# Nanobody mutations against a Thermococcaceae nucleotidyltransferase domain protein

The target was the polymerase beta nucleotidyltransferase domain-containing protein from Thermococcaceae.

Target sequence: MEIEEKIRKALEGHHEIIFAYLHGSFLVTEGFMDIDIAVYVDDSVRDYLEYELSLAVELERMIGKDVDVRVLNDAPPAFRYRAIKGKVILDRDPEVRLNFIERTVWEYLDYEPLERRMREEFLSSIKRV

Starting nanobody, numbered sequentially along the chain: QVQLVESGGGLVQPGGSLRLSCAASGFTLSDAPLYWVRQAPGKGPEWLSHMGFKDDHKKYTDSVKGRFTISRDNAKNTLYLQMNSLKPDDTAVYYCVAFVVSPLLTRYWGQGTQVTVSS

Structure prediction before any mutation:
């Protein structure tokens, strides 16, 4: 996909990014409105809001479409969970990324009603039989 | 296709032991965060134990800590729950759950195995 490859190449030049995801409507619909990118960064990034805005401007200039950038390092568990369900587009350190997934899944389960989601997913698995 | 199949449930007396197994196919267990969850009659589901990507990344809820042990055998691609000192309150359907990471993060449930603790 041309847009995805442009994003990947741009992010590869940012050595502070340890891993990154594409997520949101870009992945699930052909009629996407915005491109949502989530990044996990090293300690050289000191101001996440400034970083998000600066990277978004850079990527929008390169691809000609609106881009939202969010830093995962301090994001709420619900957002982190949605992001990691997306597509990995950069992964410099698989161990760091997999540990982040483990922690995110654990924290997400603490924050959402397990009974409702468990019932819904169980019923969905029965339909396959 | 990803499948999780629990086994090892049954009827056991209070104080007894059982070992539950969860055989996985379609993915490698060491590549997924793993959970045991139970649902007792008339109650909501309760997560019991978690195993991360590494064997020493284990967690337990307070109600089973010290009595239950999560483990896995990577050669058999099977997750286990060793349950000791069983109580009537442990009566439930037990499920294994995996968060398969590739290609996209997806949560899978087994069909469950019944454990009944009764005299």
């Amino acid at each position: 996909m041309e847009i995805e490859e442009k994003i990947r190449k741009a992010l590869e030049g940012h050595h502070e990014i340890i891993f990154a995801y594409l997520h949101g409507s870009f992945l699930v619909t052909e009629g996407f409105m915005d491109i949502d990118i989530a990044v996990y960064v090293d300690d050289s990034v000191r101001d996440y809001l400034e970083y998000e805005l600066s990277l978004a401007v850079e990527l929008e200039r390169m691809i000609g479409k609106d881009v939202d950038v969010r830093v995962l390092n301090d994001a709420p568990p619900a957002f982190r969970y949605r992001a990691i369900k997306g597509k990995v587009i950069l992964d410099r350190d698989p161990e760091v990324r997999l540990n982040f997934i483990e922690r995110t899944v654990w924290e997400y389960l603490d924050y959402e009603p397990l009974e409702r989601r468990m019932r819904e997913e169980f019923l969905s698995s029965i339909k396959r039989v | 296709q990803v499948q999780l199949v629990e086994s090892g449930g049954g009827l056991v007396q209070p104080g007894g032991s059982l070992r539950l197994s969860c055989a996985a196919s379609g993915f490698t267990l060491s590549d997924a965060p793993l959970y045991w969850v139970r649902q007792a009659p008339g109650k909501g589901p309760e997560w019991l134990s978690h195993m991360g990507f590494k064997d020493d990344h284990k967690k337990y809820t307070d109600s089973v800590k010290g009595r239950f042990t999560i483990s896995r055998d990577n050669a058999k691609n099977t997750l286990y729950l060793q349950m000791n000192s069983l109580k009537p309150d442990d009566t439930a359907v037990y499920y294994c759950v995996a968060f398969v990471v590739s290609p996209l993060l997806t949560r899978y449930w087994g069909q469950g195995t019944q454990v009944t603790v009764s005299s």

All structures and binding outcomes here were predicted from modelled complexes, and none was measured.

## The CDR loops along the target's helices

Together, Y35W, G52S, K54L and R107H seemed to diminish predicted affinity relative to the starting design. In the binder, Y35 of CDR1 had rested on target V105 and W106, and G52 of CDR2 had grazed target E102. Binder K54 (CDR2) and R107 (CDR3) had formed salt bridges with target E95 and E121, respectively. The mutant gave up both charge pairs and could not be placed reliably on the target, though no single mutation could be blamed.

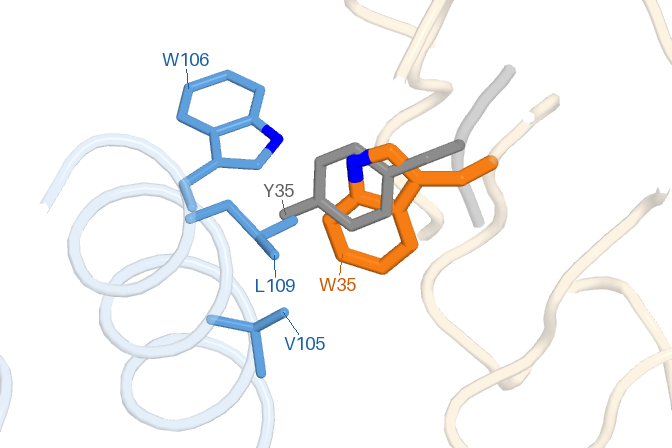
Y35W beside target V105, W106 and L109, with the old side chain gray, the new one orange and target residues blue. Dashes in these pictures mark polar contacts in a single prediction; only those that persist from model to model count as bonds in the text.

With H57Y, V101A, L104D and Y108F, affinity was expected to decrease sharply. Binder H57 in CDR2 had hydrogen-bonded to target E102. In CDR3, V101 had touched target L98 and I101, L104 had lain against target K87, and Y108 had no regular partner. No dependable complex emerged. Shrinking the valine and charging the leucine may both have cost nonpolar contact.

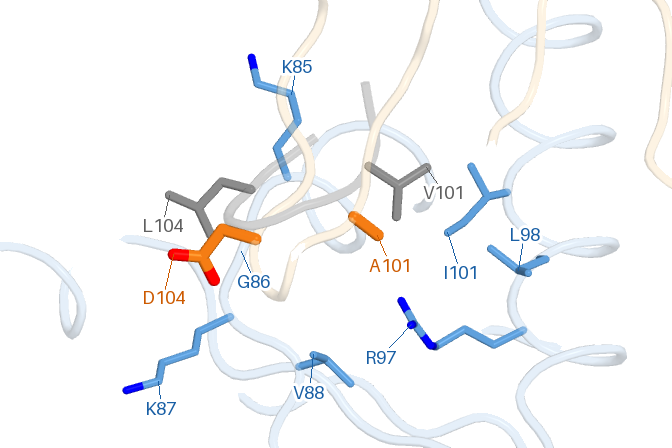
L104D and V101A, with target K87, L98 and I101.

The F99P mutant was predicted to be a much worse binder than the working design. The ring of F99, in CDR3, had covered target V105 and L109, and the mutant's binding mode was uncertain. Proline has little reach and constrains the backbone, so it probably lost that cover and may have distorted the loop.

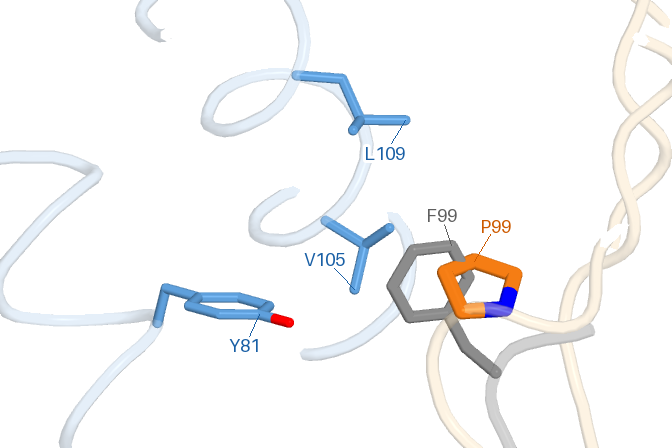
F99P overlaid on the earlier design's pose, with target Y81, V105 and L109.

With G52S, K54L, F99Y and Y108V in place, predicted binding fell. The binder again lost the lysine that paired with target E95 and gained a side chain near target E102. It also added a hydroxyl to the ring facing target V105 and L109, while position 108 had no steady contact to lose. Without a trustworthy pose, these effects could not be separated.

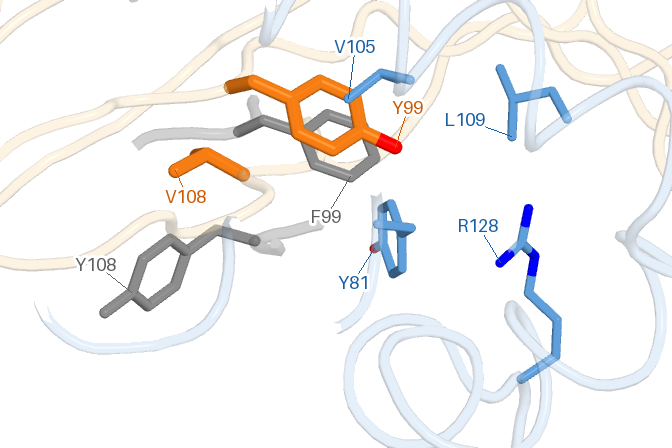
F99Y and Y108V, with target Y81, V105, L109 and R128.

F99L gave a worse binder in the prediction. Leucine kept the position nonpolar, yet the model found no convincing arrangement on the target. This suggested that target V105 and L109 were better served by the size and flat shape of phenylalanine than by hydrophobicity alone.

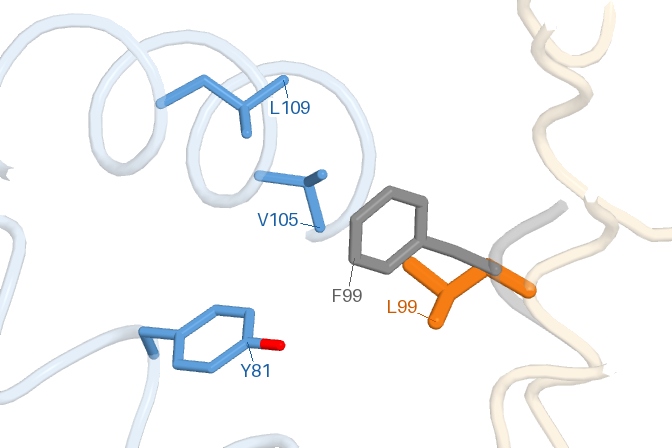
F99L near target Y81, V105 and L109.

P33E, K54Q, H57N and L104R together seemed to diminish predicted affinity greatly, and left the pose unresolved. Binder P33, in CDR1, had just reached target E102, so a glutamate there risked repulsion. The other mutations replaced the binder's partners for target E95 and E102 and put a positive charge beside target K87. Any of these could have contributed.

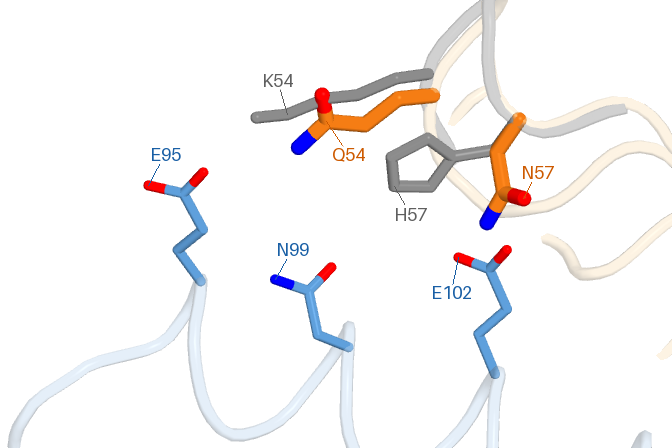
H57N and K54Q overlaid on the earlier design's pose, with target E95, N99 and E102.

Given F53W, H57N, L104Q and L105K, affinity was expected to drop steeply. Binder F53 in CDR2 had leaned on target L98 and E102, next to the hydrogen bond made by binder H57. The two CDR3 leucines had met target I84, K85 and K87. No reliable complex was obtained, and one plausible liability was the new lysine at 105, facing a nonpolar residue and another lysine.

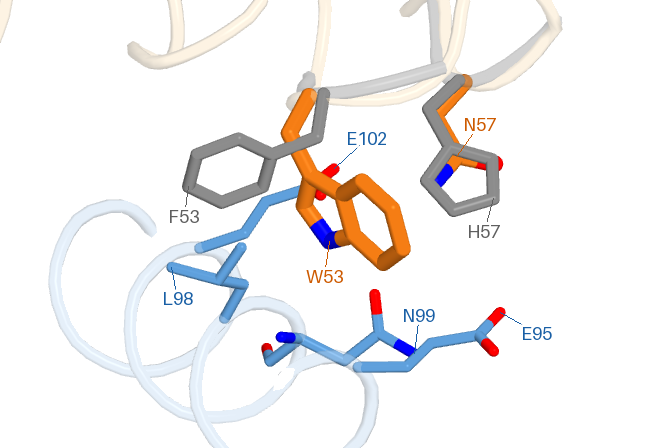
F53W and H57N overlaid on the earlier design's pose, with target E95, L98, N99 and E102.

The mutant carrying Y35F, K54R, V101F and L105V was predicted to bind far worse than the working design, with no settled pose. Each mutation kept its residue's general character, but the binder's side chain grew at 101, against target L98 and I101, and shortened at 105, against target I84 and K85. Shape may therefore have mattered, although effects at target W106 or E95 could not be excluded.

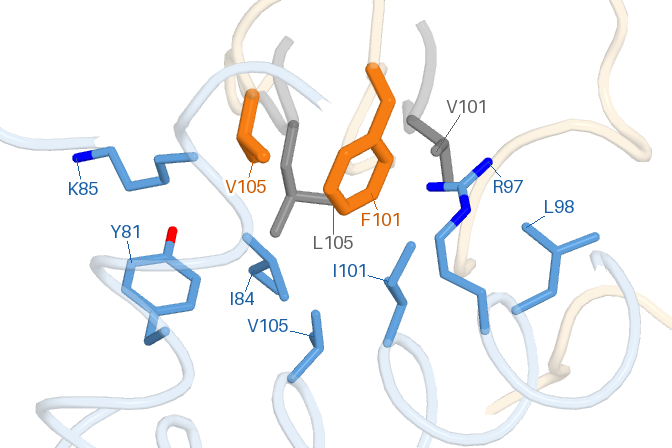
L105V and V101F, with target I84, K85, L98 and I101.

## Charged and nonpolar surfaces around target E121 and E102

With R107Q in place, predicted binding stayed about level. Binder R107 had formed a salt bridge with target E121 while sitting near the like charge of target R117. Glutamine still touched E121 but gave up both the attraction and the repulsion, which may have cancelled out. Elsewhere, binder F99 gained contact with target Y81, and binder H50 stopped pressing against target E102. The mutation was not kept.

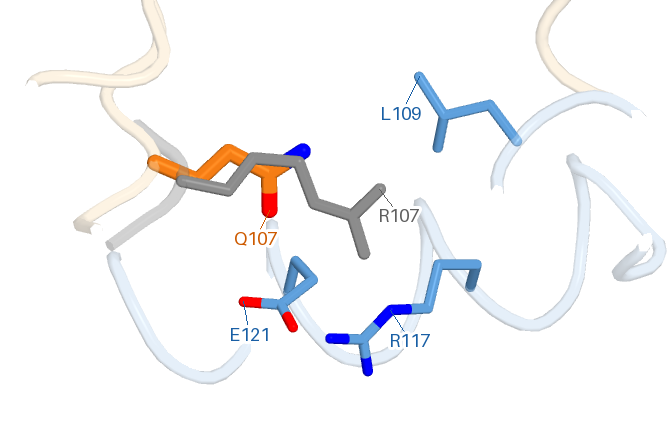
R107Q with target L109, R117 and E121.

G52K produced a far worse predicted binder. The glycine had only brushed target E102, and a lysine might in principle have paired with that acid, but the mutant had no credible placement. CDR2 may have lacked room for a side chain, or needed the backbone freedom of glycine.

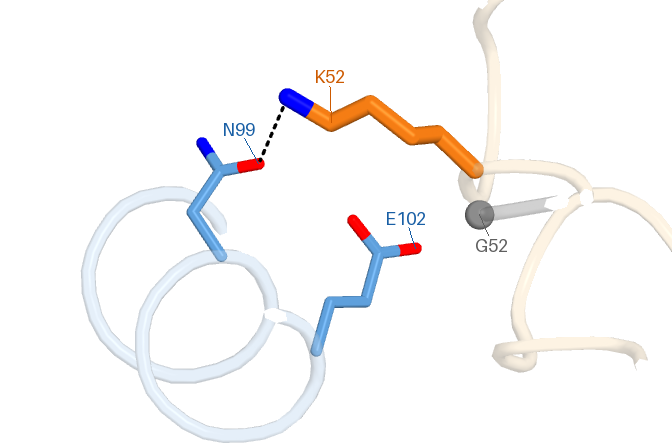
G52K beside target N99 and E102.

The combination of F99R, L104I, L105G and R107Y seemed to weaken predicted affinity severely. Within CDR3, it put a charge against target V105 and L109, reshaped the contact with target K87, removed the side chain on target I84 and K85, and gave up the salt bridge to target E121. The complex could not be modelled with confidence, perhaps because so much nonpolar surface was lost.

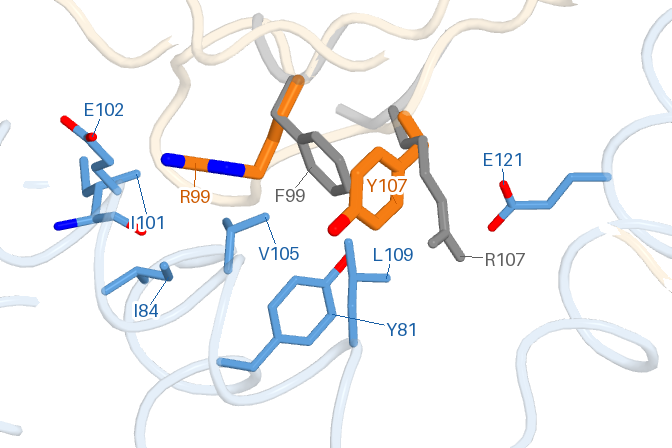
R107Y and F99R overlaid on the earlier design's pose, with target Y81, V105, L109 and E121.

With G52H alone, affinity was expected to decrease. As with lysine, the glycine's faint contact with target E102 gave way to an uncertain pose. That two such different side chains both hurt pointed to limited space or backbone geometry more than to charge.

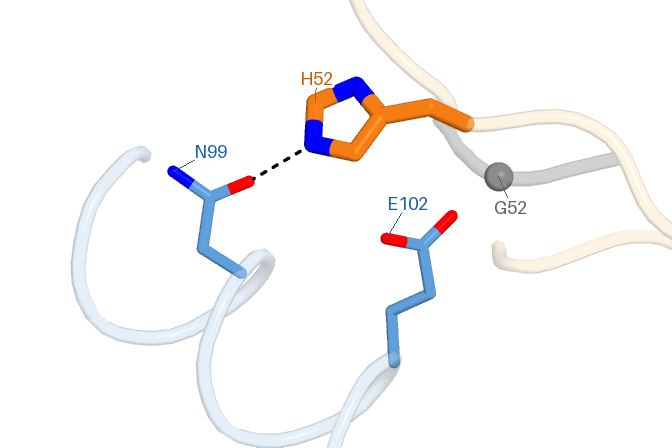
G52H beside target N99 and E102.

The P33L mutant was predicted to be a better binder than the working design. Where proline had merely skimmed target E102, leucine settled against target I101, E102 and V105, and binder F99 also reached target Y81. The longer nonpolar side chain probably filled unused space along this helix. P33L became part of the working design.

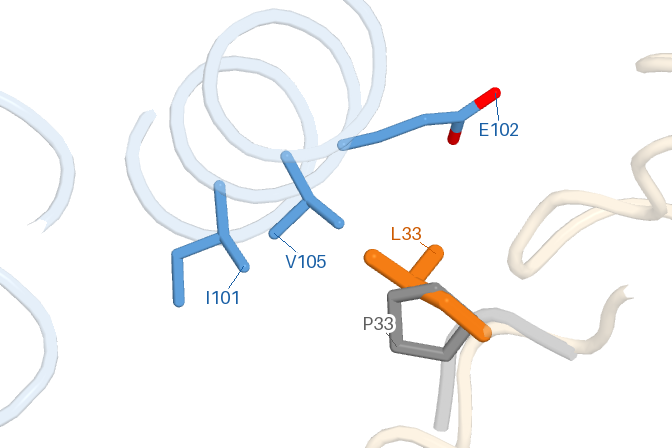
P33L with target I101, E102 and V105.

## CDR3 and the neighbouring loops

With L104Y in place, predicted binding held roughly steady. The leucine had lain on target K87, and tyrosine extended that contact to target G86, while binder H57 lost its packing against target E102. The broader ring brought no evident net benefit, and the working design kept leucine.

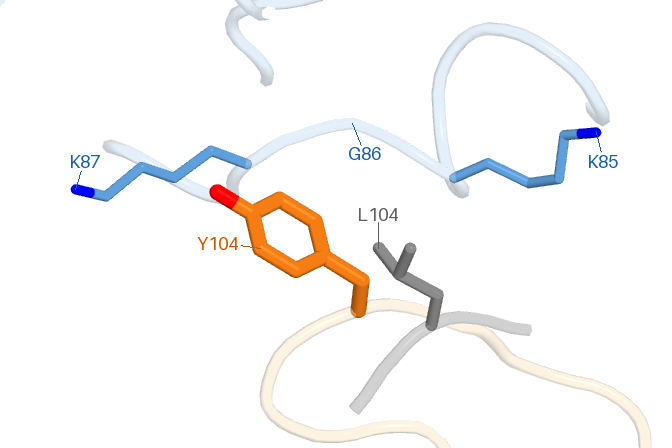
L104Y with target K85, G86 and K87.

R107E yielded a better predicted binder and was carried forward. In these models, both the old arginine and the new glutamate made only glancing contact with target Y81, so direct contacts did not explain the gain. An acid may have been more comfortable near the positive charge of target R117.

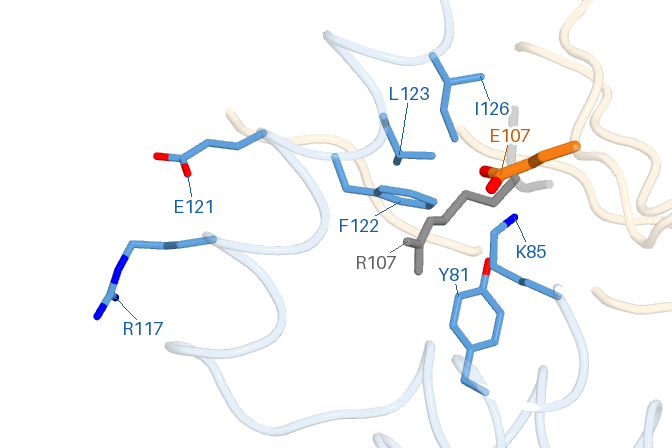
R107E with target Y81, K85, R117 and E121.

Y35F, G52A, F53L and F99Y together seemed to reduce predicted affinity considerably. Binder F35 kept the tyrosine's contacts with target V105, W106 and L109, and A52, like glycine, scarcely met target E102. Binder L53 stayed on target L98 but exchanged packing against target E102 for a backbone hydrogen bond. Binder Y99 kept target V105, left L109, and gained Y81 and a hydrogen bond to R117.

Elsewhere, binder L105 reached target I101, but binder H57 lost both its hydrogen bond and its packing with target E102. Disturbance of CDR2 around that glutamate was a plausible cause, though the mutations were not tested separately. The new hydrogen bonds did not compensate.

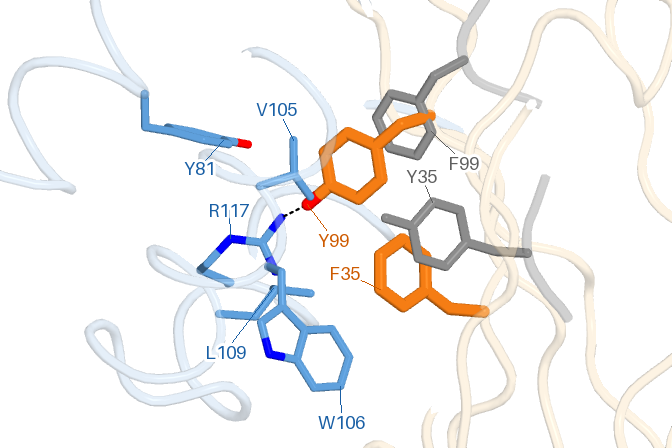
F99Y and Y35F, with target Y81, V105, W106, L109 and R117.

With L29F, affinity was expected to stay about the same. Neither leucine nor phenylalanine at this CDR1 position made lasting contact with the target. Binder W47, in the framework, picked up target L114 without a clear benefit, and the mutation was left out.

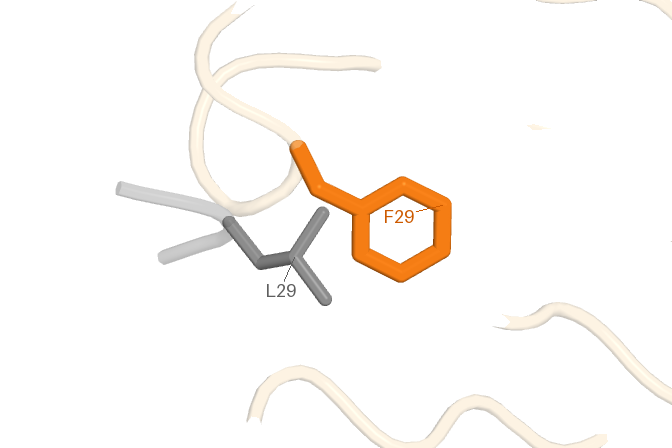
L29F, with no target residue close enough to be drawn.

The mutant with D31N, S102G, L104Y and T106I was predicted to bind better than the working design, and all four mutations were kept. Binder position 31 in CDR1 stayed clear of the target. In CDR3, G102 and I106 made light new contacts with target V88 and K85, respectively. Binder Y104 lay against target G86 and K87, which leucine had only grazed in the working design's model.

Binder P103 also gained a backbone-to-backbone hydrogen bond with target V88, and binder L105 reached target I101, while binder F99 lost target L109. Glycine may have let the loop settle against the target's strand, but no mutation could be credited alone, and L104Y had earlier been neutral by itself.

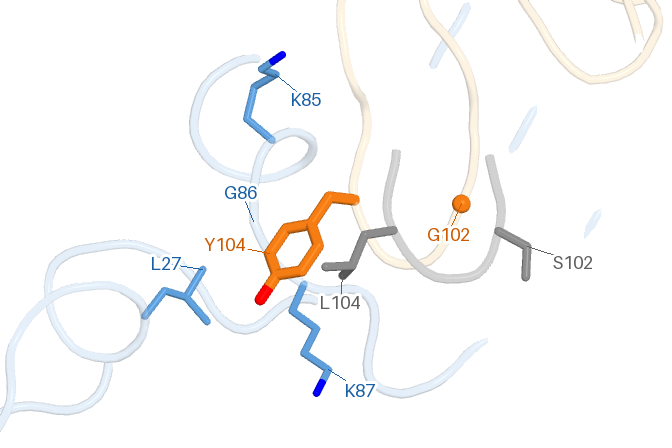
L104Y and S102G, with target L27, K85, G86 and K87.

## The whole interface

The best design overall carried D31N, P33L, S102G, L104Y, T106I and R107E. It was predicted to bind far better than the start, with a confidently modelled interface. In that model, binder E107 formed a salt bridge with target R117, although it also lay near the like charge of target E121.

Final sequence: QVQLVESGGGLVQPGGSLRLSCAASGFTLSNALLYWVRQAPGKGPEWLSHMGFKDDHKKYTDSVKGRFTISRDNAKNTLYLQMNSLKPDDTAVYYCVAFVVGPYLIEYWGQGTQVTVSS

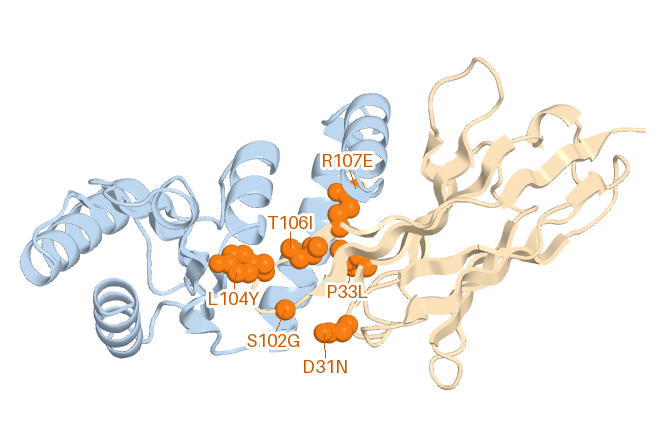
The final complex, with the target pale blue, the binder pale orange and side chains that differ from the start as orange spheres.

The predictions favored nonpolar cover for the target helix running through L98, I101, V105, W106 and L109. The binder supplied it with L33, Y35, F53, F99 and V101, and single mutants supported leucine at 33 and phenylalanine at 99. Beside that surface, the models retained binder K54 paired with target E95 and binder H57 hydrogen-bonded to target E102, though neither was tested alone. Framework residues P45, Y95 and W109 of the binder covered target M118 and its neighbours.

In CDR3, the predictions favored glutamate at 107 near target R117, and a loop with G102, Y104, L105 and I106 lying along target I84 to V88, secured by backbone hydrogen bonds. They argued against bulky replacements for binder G52 and against proline or leucine at binder position 99. Less certainly, since the evidence came from combined mutations, they also disfavored removing the binder's partners for target E95 and E102, or putting charges at binder positions 33, 99, 104 and 105.